A binder for this site on a bacterial HTH hxlR-type domain-containing protein faces a mixed chemical surface: helices bearing charged and polar side chains lie beside a pair of strands and a proline-containing loop. Nonpolar surface must be covered without stranding charges away from water. The structures and effects described here are all model-based predictions, and none has been tested experimentally.

Target sequence: MSDVDYVNQVDLAQTGFGYTMKLIGGKYKLLILYALALNEKPVRFNMLERQLGNVTHKTLTNSLQELAHAGLVKRTAYSEIPPHVDYQLTDQGRSLLPVMDTICRWGELQLNQQTC

Starting minibinder, 85 residues: PSKEFEEYVDFMLNKMKEYYPDKEVPEDLALKAIRDAVNKKEDKLEFLVENKESGLYDQLAFDLQAGVWDYIFEEYPEVKEILQN

A model of the two together, with the target as the first chain:
Amino acid sequence: MSDVDYVNQVDLAQTGFGYTMKLIGGKYKLLILYALALNEKPVRFNMLERQLGNVTHKTLTNSLQELAHAGLVKRTAYSEIPPHVDYQLTDQGRSLLPVMDTICRWGELQLNQQTC
Amino acid sequence: PSKEFEEYVDFMLNKMKEYYPDKEVPEDLALKAIRDAVNKKEDKLEFLVENKESGLYDQLAFDLQAGVWDYIFEEYPEVKEILQN
Repeated sequence: MSDVDYVNQVDLAQTGFGYTMKLIGGKYKLLILYALALNEKPVRFNMLERQLGNVTHKTLTNSLQELAHAGLVKRTAYSEIPPHVDYQLTDQGRSLLPVMDTICRWGELQLNQQTC
Repeated sequence: PSKEFEEYVDFMLNKMKEYYPDKEVPEDLALKAIRDAVNKKEDKLEFLVENKESGLYDQLAFDLQAGVWDYIFEEYPEVKEILQN
């Protein structure tokens, strides 16, 4: 009886898990965050595109914009000649490293590999 | 190729001349490099055109140009060598 009432009252979207999925859910956002975490220096768009593989430019652009809006990624535009742009994790984005490492370790166990 | 594609190729050729007025890239090589880069970025160019009246237009335009230059220097080192030496 109380267990049925609890299940009916839980709105997963309003939990901490639901909040997190709004920020980093989807096919590419966690991969982008992890790719940025693996690089010591800011990363250019074309490099991220190569590391992710089959991502479209539109999808990568939208994902980076959403991650920047969420405060997890910093876009820096350099008004030099020629101009360039790179991306890096914010401090808040770096705070996800333990979470991403846990995901990676779990995945490696399923694949019988150790790449983390 | 679309009208917007050809206009952007011309825009980039003019930018190359503007940024490097004292450098001489053979025109056929410059056009080949620019056309290849713009073709690779064609979905990003389409996105820019779709957002012409957006508050994000300037950011999208900056990102497209930067990506085109990055591609040219990565895939056409002979162009990079001429422009940077």

Each design makes one substitution in the current lead, the best-ranked binder so far, which is initially the starting sequence.

Lys40Met replaces a lysine in binder helix 2 that only grazes target His57. The variant is at parity with the current lead in predicted affinity. Methionine makes the same marginal contact, suggesting that the charge contributes little.

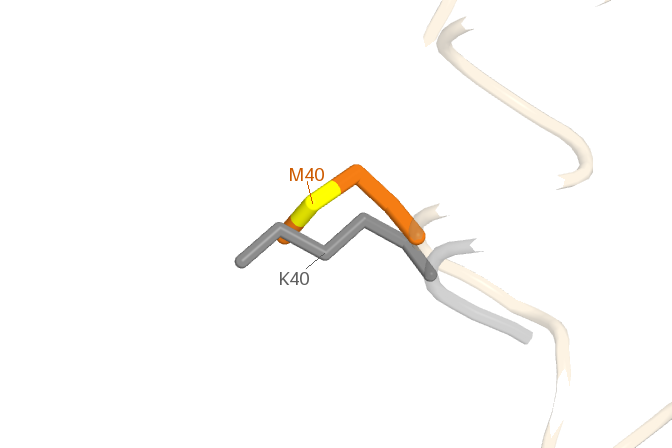
Lys40Met, with no target residue near enough to draw; close-ups show the old side chain in gray, the new in orange and target residues in blue. Throughout, dashed lines are the polar contacts of just the one model drawn; only those that persist from model to model count as bonds in the text.

Gln59Asp alters a helix 3 residue that rests against target Arg75. In short, binding is likely unchanged. Aspartate keeps the contact and adds a salt bridge, while the backbone of binder Lys40 gains a hydrogen bond to target His57. The cost of desolvating the charges may offset these gains.

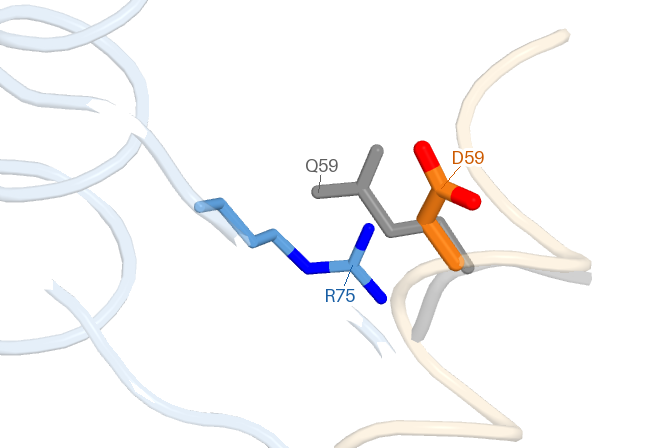
Gln59Asp beside target Arg75.

Asp63Leu exchanges the helix 3 aspartate that forms a salt bridge with target Arg75 for a nonpolar residue. Computationally, this binder compares very unfavorably with the current lead. It cannot be placed reliably on the target, plausibly because the arginine loses an important charge partner.

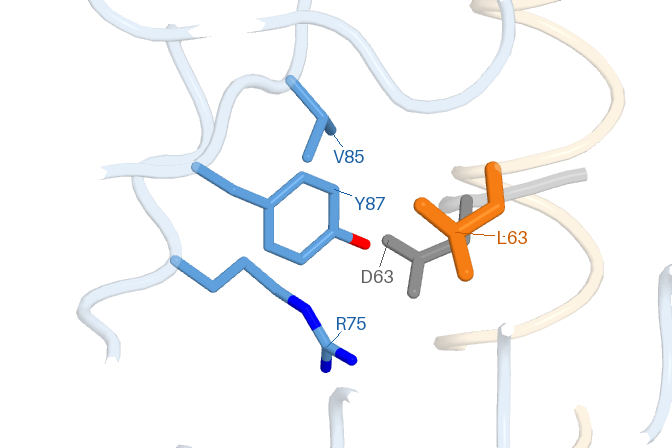
Asp63Leu with target Arg75, Val85 and Tyr87.

Leu56Val shortens a helix 3 side chain that lightly brushes target Gln65. The variant shows essentially unchanged predicted binding. Valine has no persistent target contact, so the original one was probably dispensable.

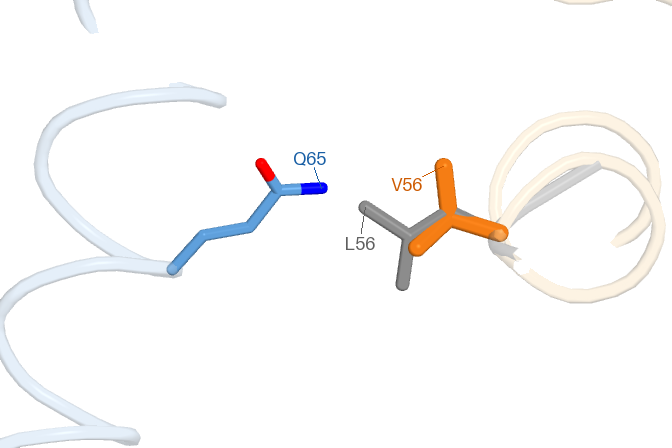
Leu56Val near target Gln65.

Gln65Trp enlarges the binder's own Gln65, which lies in helix 3 against target Pro83. The result is a loss of predicted affinity. Tryptophan still meets that proline, but binder Tyr19 loses its packing with target Pro82 and Pro83, suggesting that the bulky ring disturbs the neighboring fit.

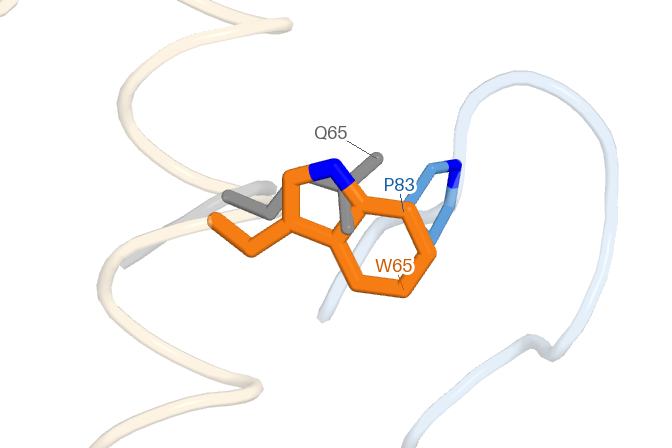
Binder Gln65Trp beside target Pro83.

Lys44Leu removes the charge from a helix 2 residue lying against target His57. The likely outcome is better binding, and this design becomes the current lead. Leucine makes only glancing contact with target His57 and Thr61, which does not readily explain the gain. Removing a positive charge near a basic surface may help.

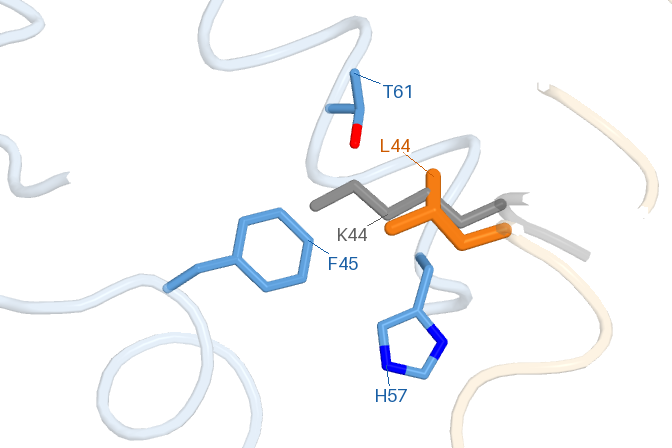
Lys44Leu with target Phe45, His57 and Thr61.

Ala66Lys puts a long, charged side chain where a helix 3 methyl group meets target His84. Computed binding is far weaker than that of the current lead. No dependable bound arrangement emerges; lysine probably lacks room and may also be repelled by target Arg44.

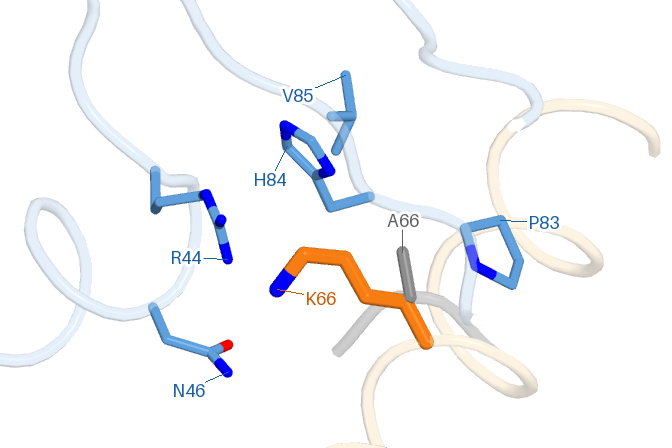
Ala66Lys among target Arg44, Asn46, Pro83, His84 and Val85.

Asp63Glu lengthens the acidic partner of target Arg75 by one methylene. The variant shows reduced binding in the model. Glutamate retains the salt bridge and adds a hydrogen bond to target Tyr87, but binder Asp70 loses its packing against target Arg44. Charge alone appears insufficient, and the extra length may shift the helix.

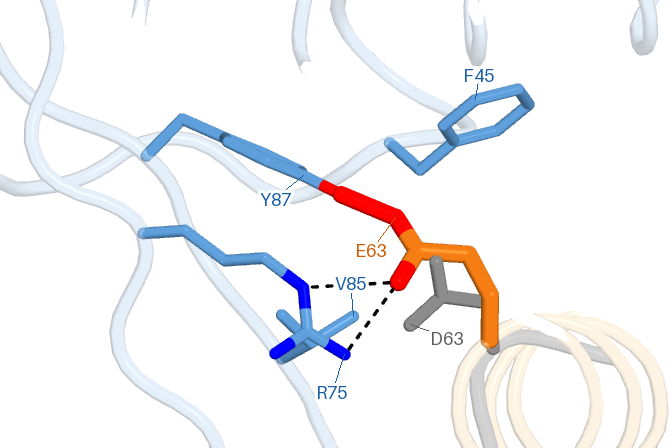
Asp63Glu with target Phe45, Arg75, Val85 and Tyr87.

Glu75Tyr introduces an aromatic ring at a helix 3 position that has no consistent contact with the target. Predicted affinity falls sharply. The binder's placement becomes uncertain, and direct contacts offer no explanation. The acid might contribute longer-range attraction to the basic site.

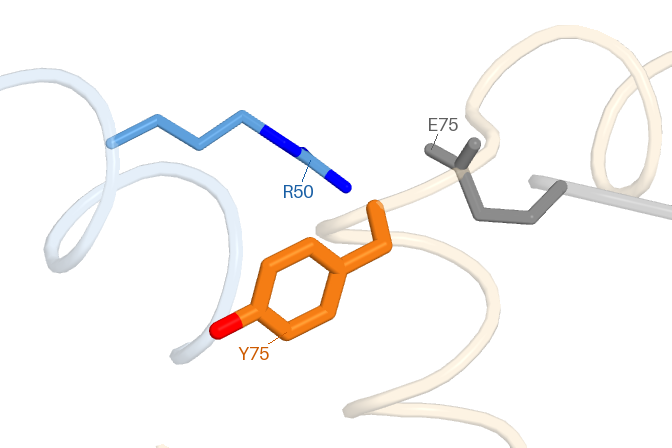
Glu75Tyr, overlaid on the current lead's pose, near target Arg50.

Asp63Ile trades the carboxylate paired with target Arg75 for a branched hydrocarbon. In brief, binding is likely worse. Isoleucine reaches target Phe45, but this nonpolar contact apparently cannot repay the lost salt bridge.

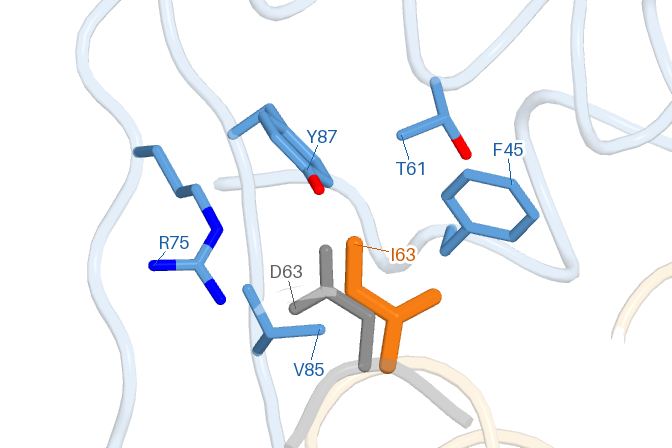
Asp63Ile with target Phe45, Thr61, Arg75, Val85 and Tyr87.

Leu60Lys places a charge in helix 3, where leucine skims target Thr61 and Gln65. Computationally, this binder fares far worse than the current lead. Lysine contacts target Thr61 and hydrogen-bonds to target Asn62, and binder Asp63 gains interactions with target Arg75, Val85 and Tyr87, yet binder Phe47 parts from target Lys58. Partly burying a charge and losing that packing may outweigh the additions.

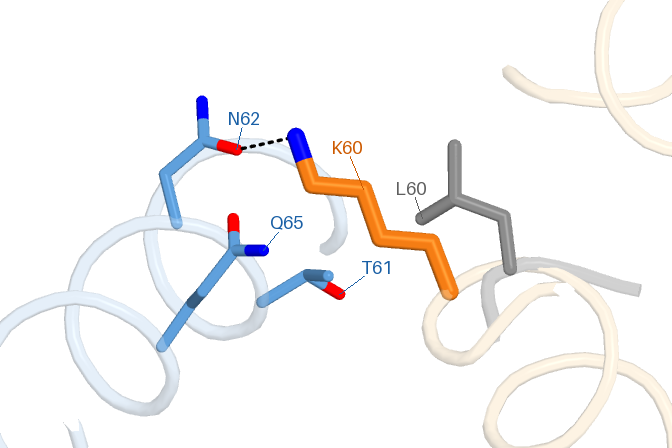
Leu60Lys with target Thr61, Asn62 and Gln65.

Phe47Leu removes a helix 2 ring that, in the current lead, lies against target Lys58 and Asn62. The variant shows about the same modelled binding. Leucine keeps only the Lys58 contact, while binder Asp43 and Leu44 settle against target Lys58 and Thr61, respectively, perhaps in compensation.

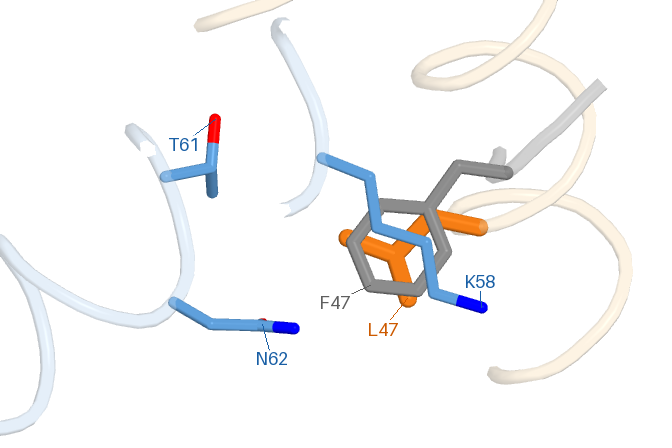
Phe47Leu with target Lys58, Thr61 and Asn62.

Gly67Ile adds a side chain in helix 3, where glycine scarcely reaches target Asn46. The result is a gain in predicted affinity, and this design, which retains Lys44Leu, becomes the current lead. Isoleucine lies against target Phe45, and its backbone hydrogen-bonds to target Asn46. It probably fills a gap beside the aromatic ring, and replacing glycine may also steady the helix.

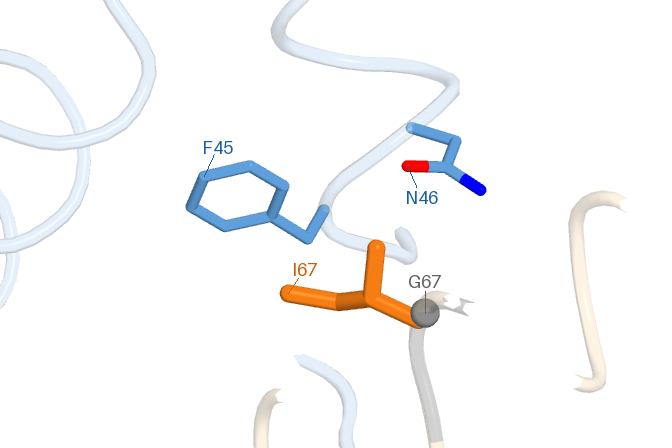
Gly67Ile with target Phe45 and Asn46.

Gln65Leu makes the binder side chain next to target Pro83 nonpolar. No change in binding is expected. Leucine preserves the proline contact while binder Trp69 loses its own, so any hydrophobic benefit may be cancelled.

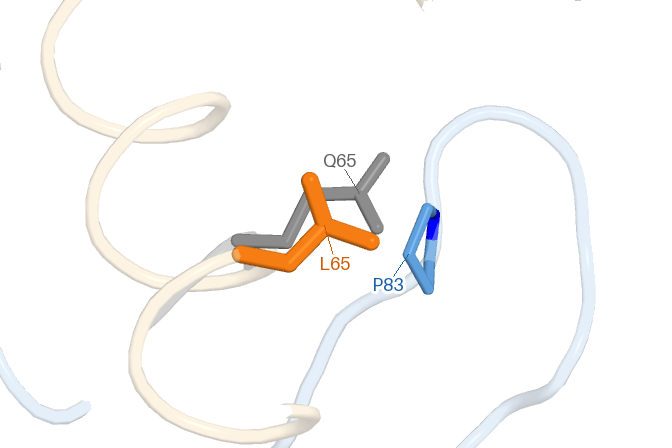
Binder Gln65Leu beside target Pro83.

Glu74Asp shortens the helix 3 acid paired with target Arg50. Computed binding is comparable to that of the current lead. The salt bridge persists, presumably because the flexible arginine accommodates either length.

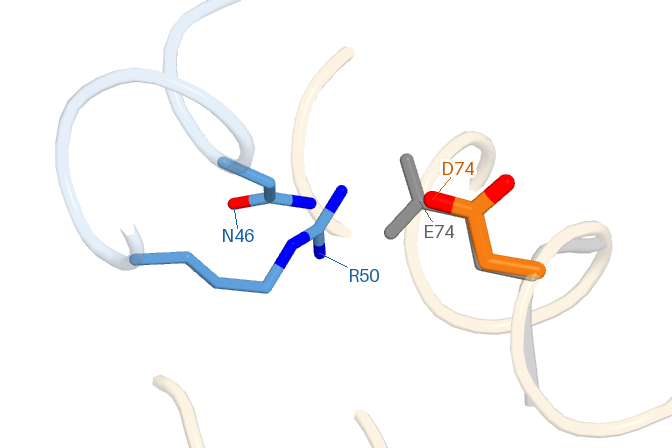
Glu74Asp with target Asn46 and Arg50.

Asp43Asn neutralizes a helix 2 residue that sits against target His57 and hydrogen-bonds to its side chain and backbone. The variant shows no appreciable change in predicted binding. Asparagine only brushes the histidine, and binder Lys41 also loses its hold on it, while binder Phe47 gains contact with target Thr61. These hydrogen bonds may be worth little more than those to water.

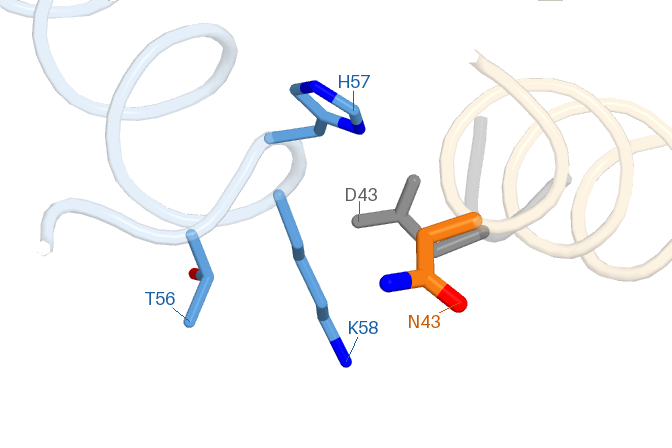
Asp43Asn with target Thr56, His57 and Lys58.

Lys41Leu replaces a helix 2 lysine that forms a salt bridge with target Glu49, hydrogen-bonds to target Asn46 and His57, and leans on that histidine. Predicted affinity stays at parity. Leucine keeps only the histidine packing, and binder Ile67 loses its backbone hydrogen bond. New contacts from binder Tyr20, Asp43 and Leu44 to target Ile81, the Lys58 backbone and Thr61, respectively, may make up the difference.

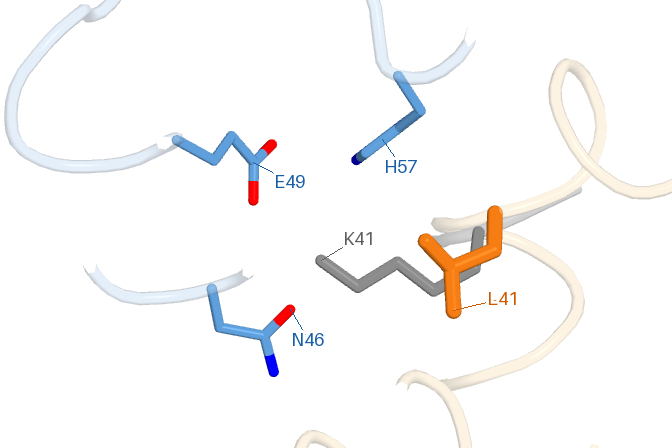
Lys41Leu with target Asn46, Glu49 and His57.

Lys40His puts an imidazole at the helix 2 position on the fringe of target His57. In short, binding is likely unaffected. The contact remains faint, as with methionine, consistent with a peripheral position.

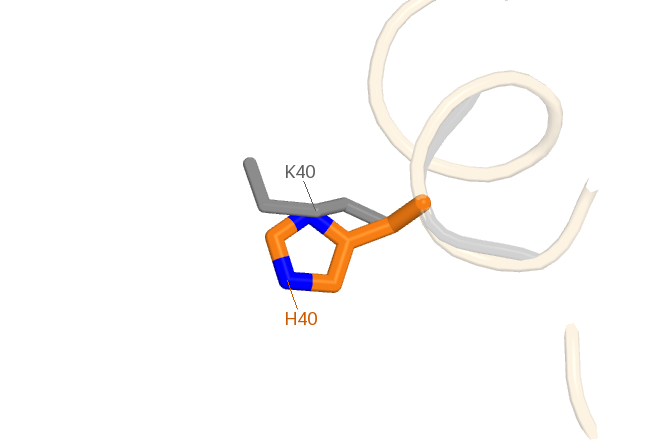
Lys40His, with no target residue within drawing range.

Gln65Glu converts the binder amide against target Pro83 into a similarly sized acid. Computationally, this design binds about as well as the current lead. The proline contact survives. Together with the leucine and tryptophan variants, this suggests that size matters more here than polarity.

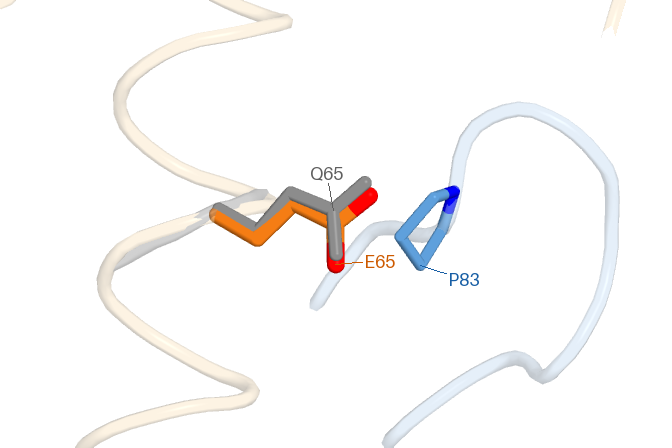
Binder Gln65Glu beside target Pro83.

The best design overall carries Lys44Leu and Gly67Ile and no other substitution. It ranks far above the starting binder in predicted binding, and its interface is modelled with confidence.

Final sequence: PSKEFEEYVDFMLNKMKEYYPDKEVPEDLALKAIRDAVNKKEDLLEFLVENKESGLYDQLAFDLQAIVWDYIFEEYPEVKEILQN

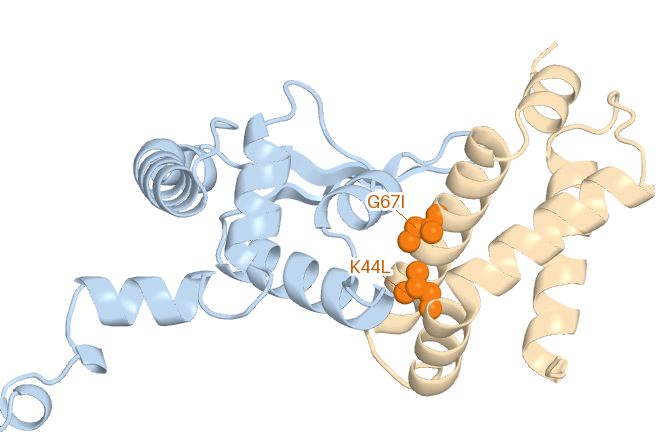
The final complex, with the target pale blue, the binder pale orange and the side chains from Lys44Leu and Gly67Ile as orange spheres.

The predictions favor a binder that combines nonpolar cover for target Phe45 with acids facing the target's arginines. In the final complex, binder Leu44 and Ile67 both contact Phe45, while binder Asp63, Asp70 and Glu74 pair with target Arg75, Arg44 and Arg50, respectively. Binder position 63 prefers aspartate to glutamate, leucine or isoleucine, whereas position 74 accepts either acid. Binder Tyr19, Phe62, Trp69 and Phe73 supply aromatic packing around target Pro82 and Pro83, although neither they nor Asp70 are varied here. Nearby, binder position 66 appears to need a small side chain, and position 65 a medium-sized one of either polarity.

Binder positions 40, 41, 43, 47, 56 and 59 tolerate the substitutions examined, and an extra hydrogen bond or salt bridge does not by itself raise predicted affinity. The predictions argue against lysine at binder positions 44, 60 and 66, tryptophan at 65, tyrosine in place of Glu75, and giving up the short acid at 63.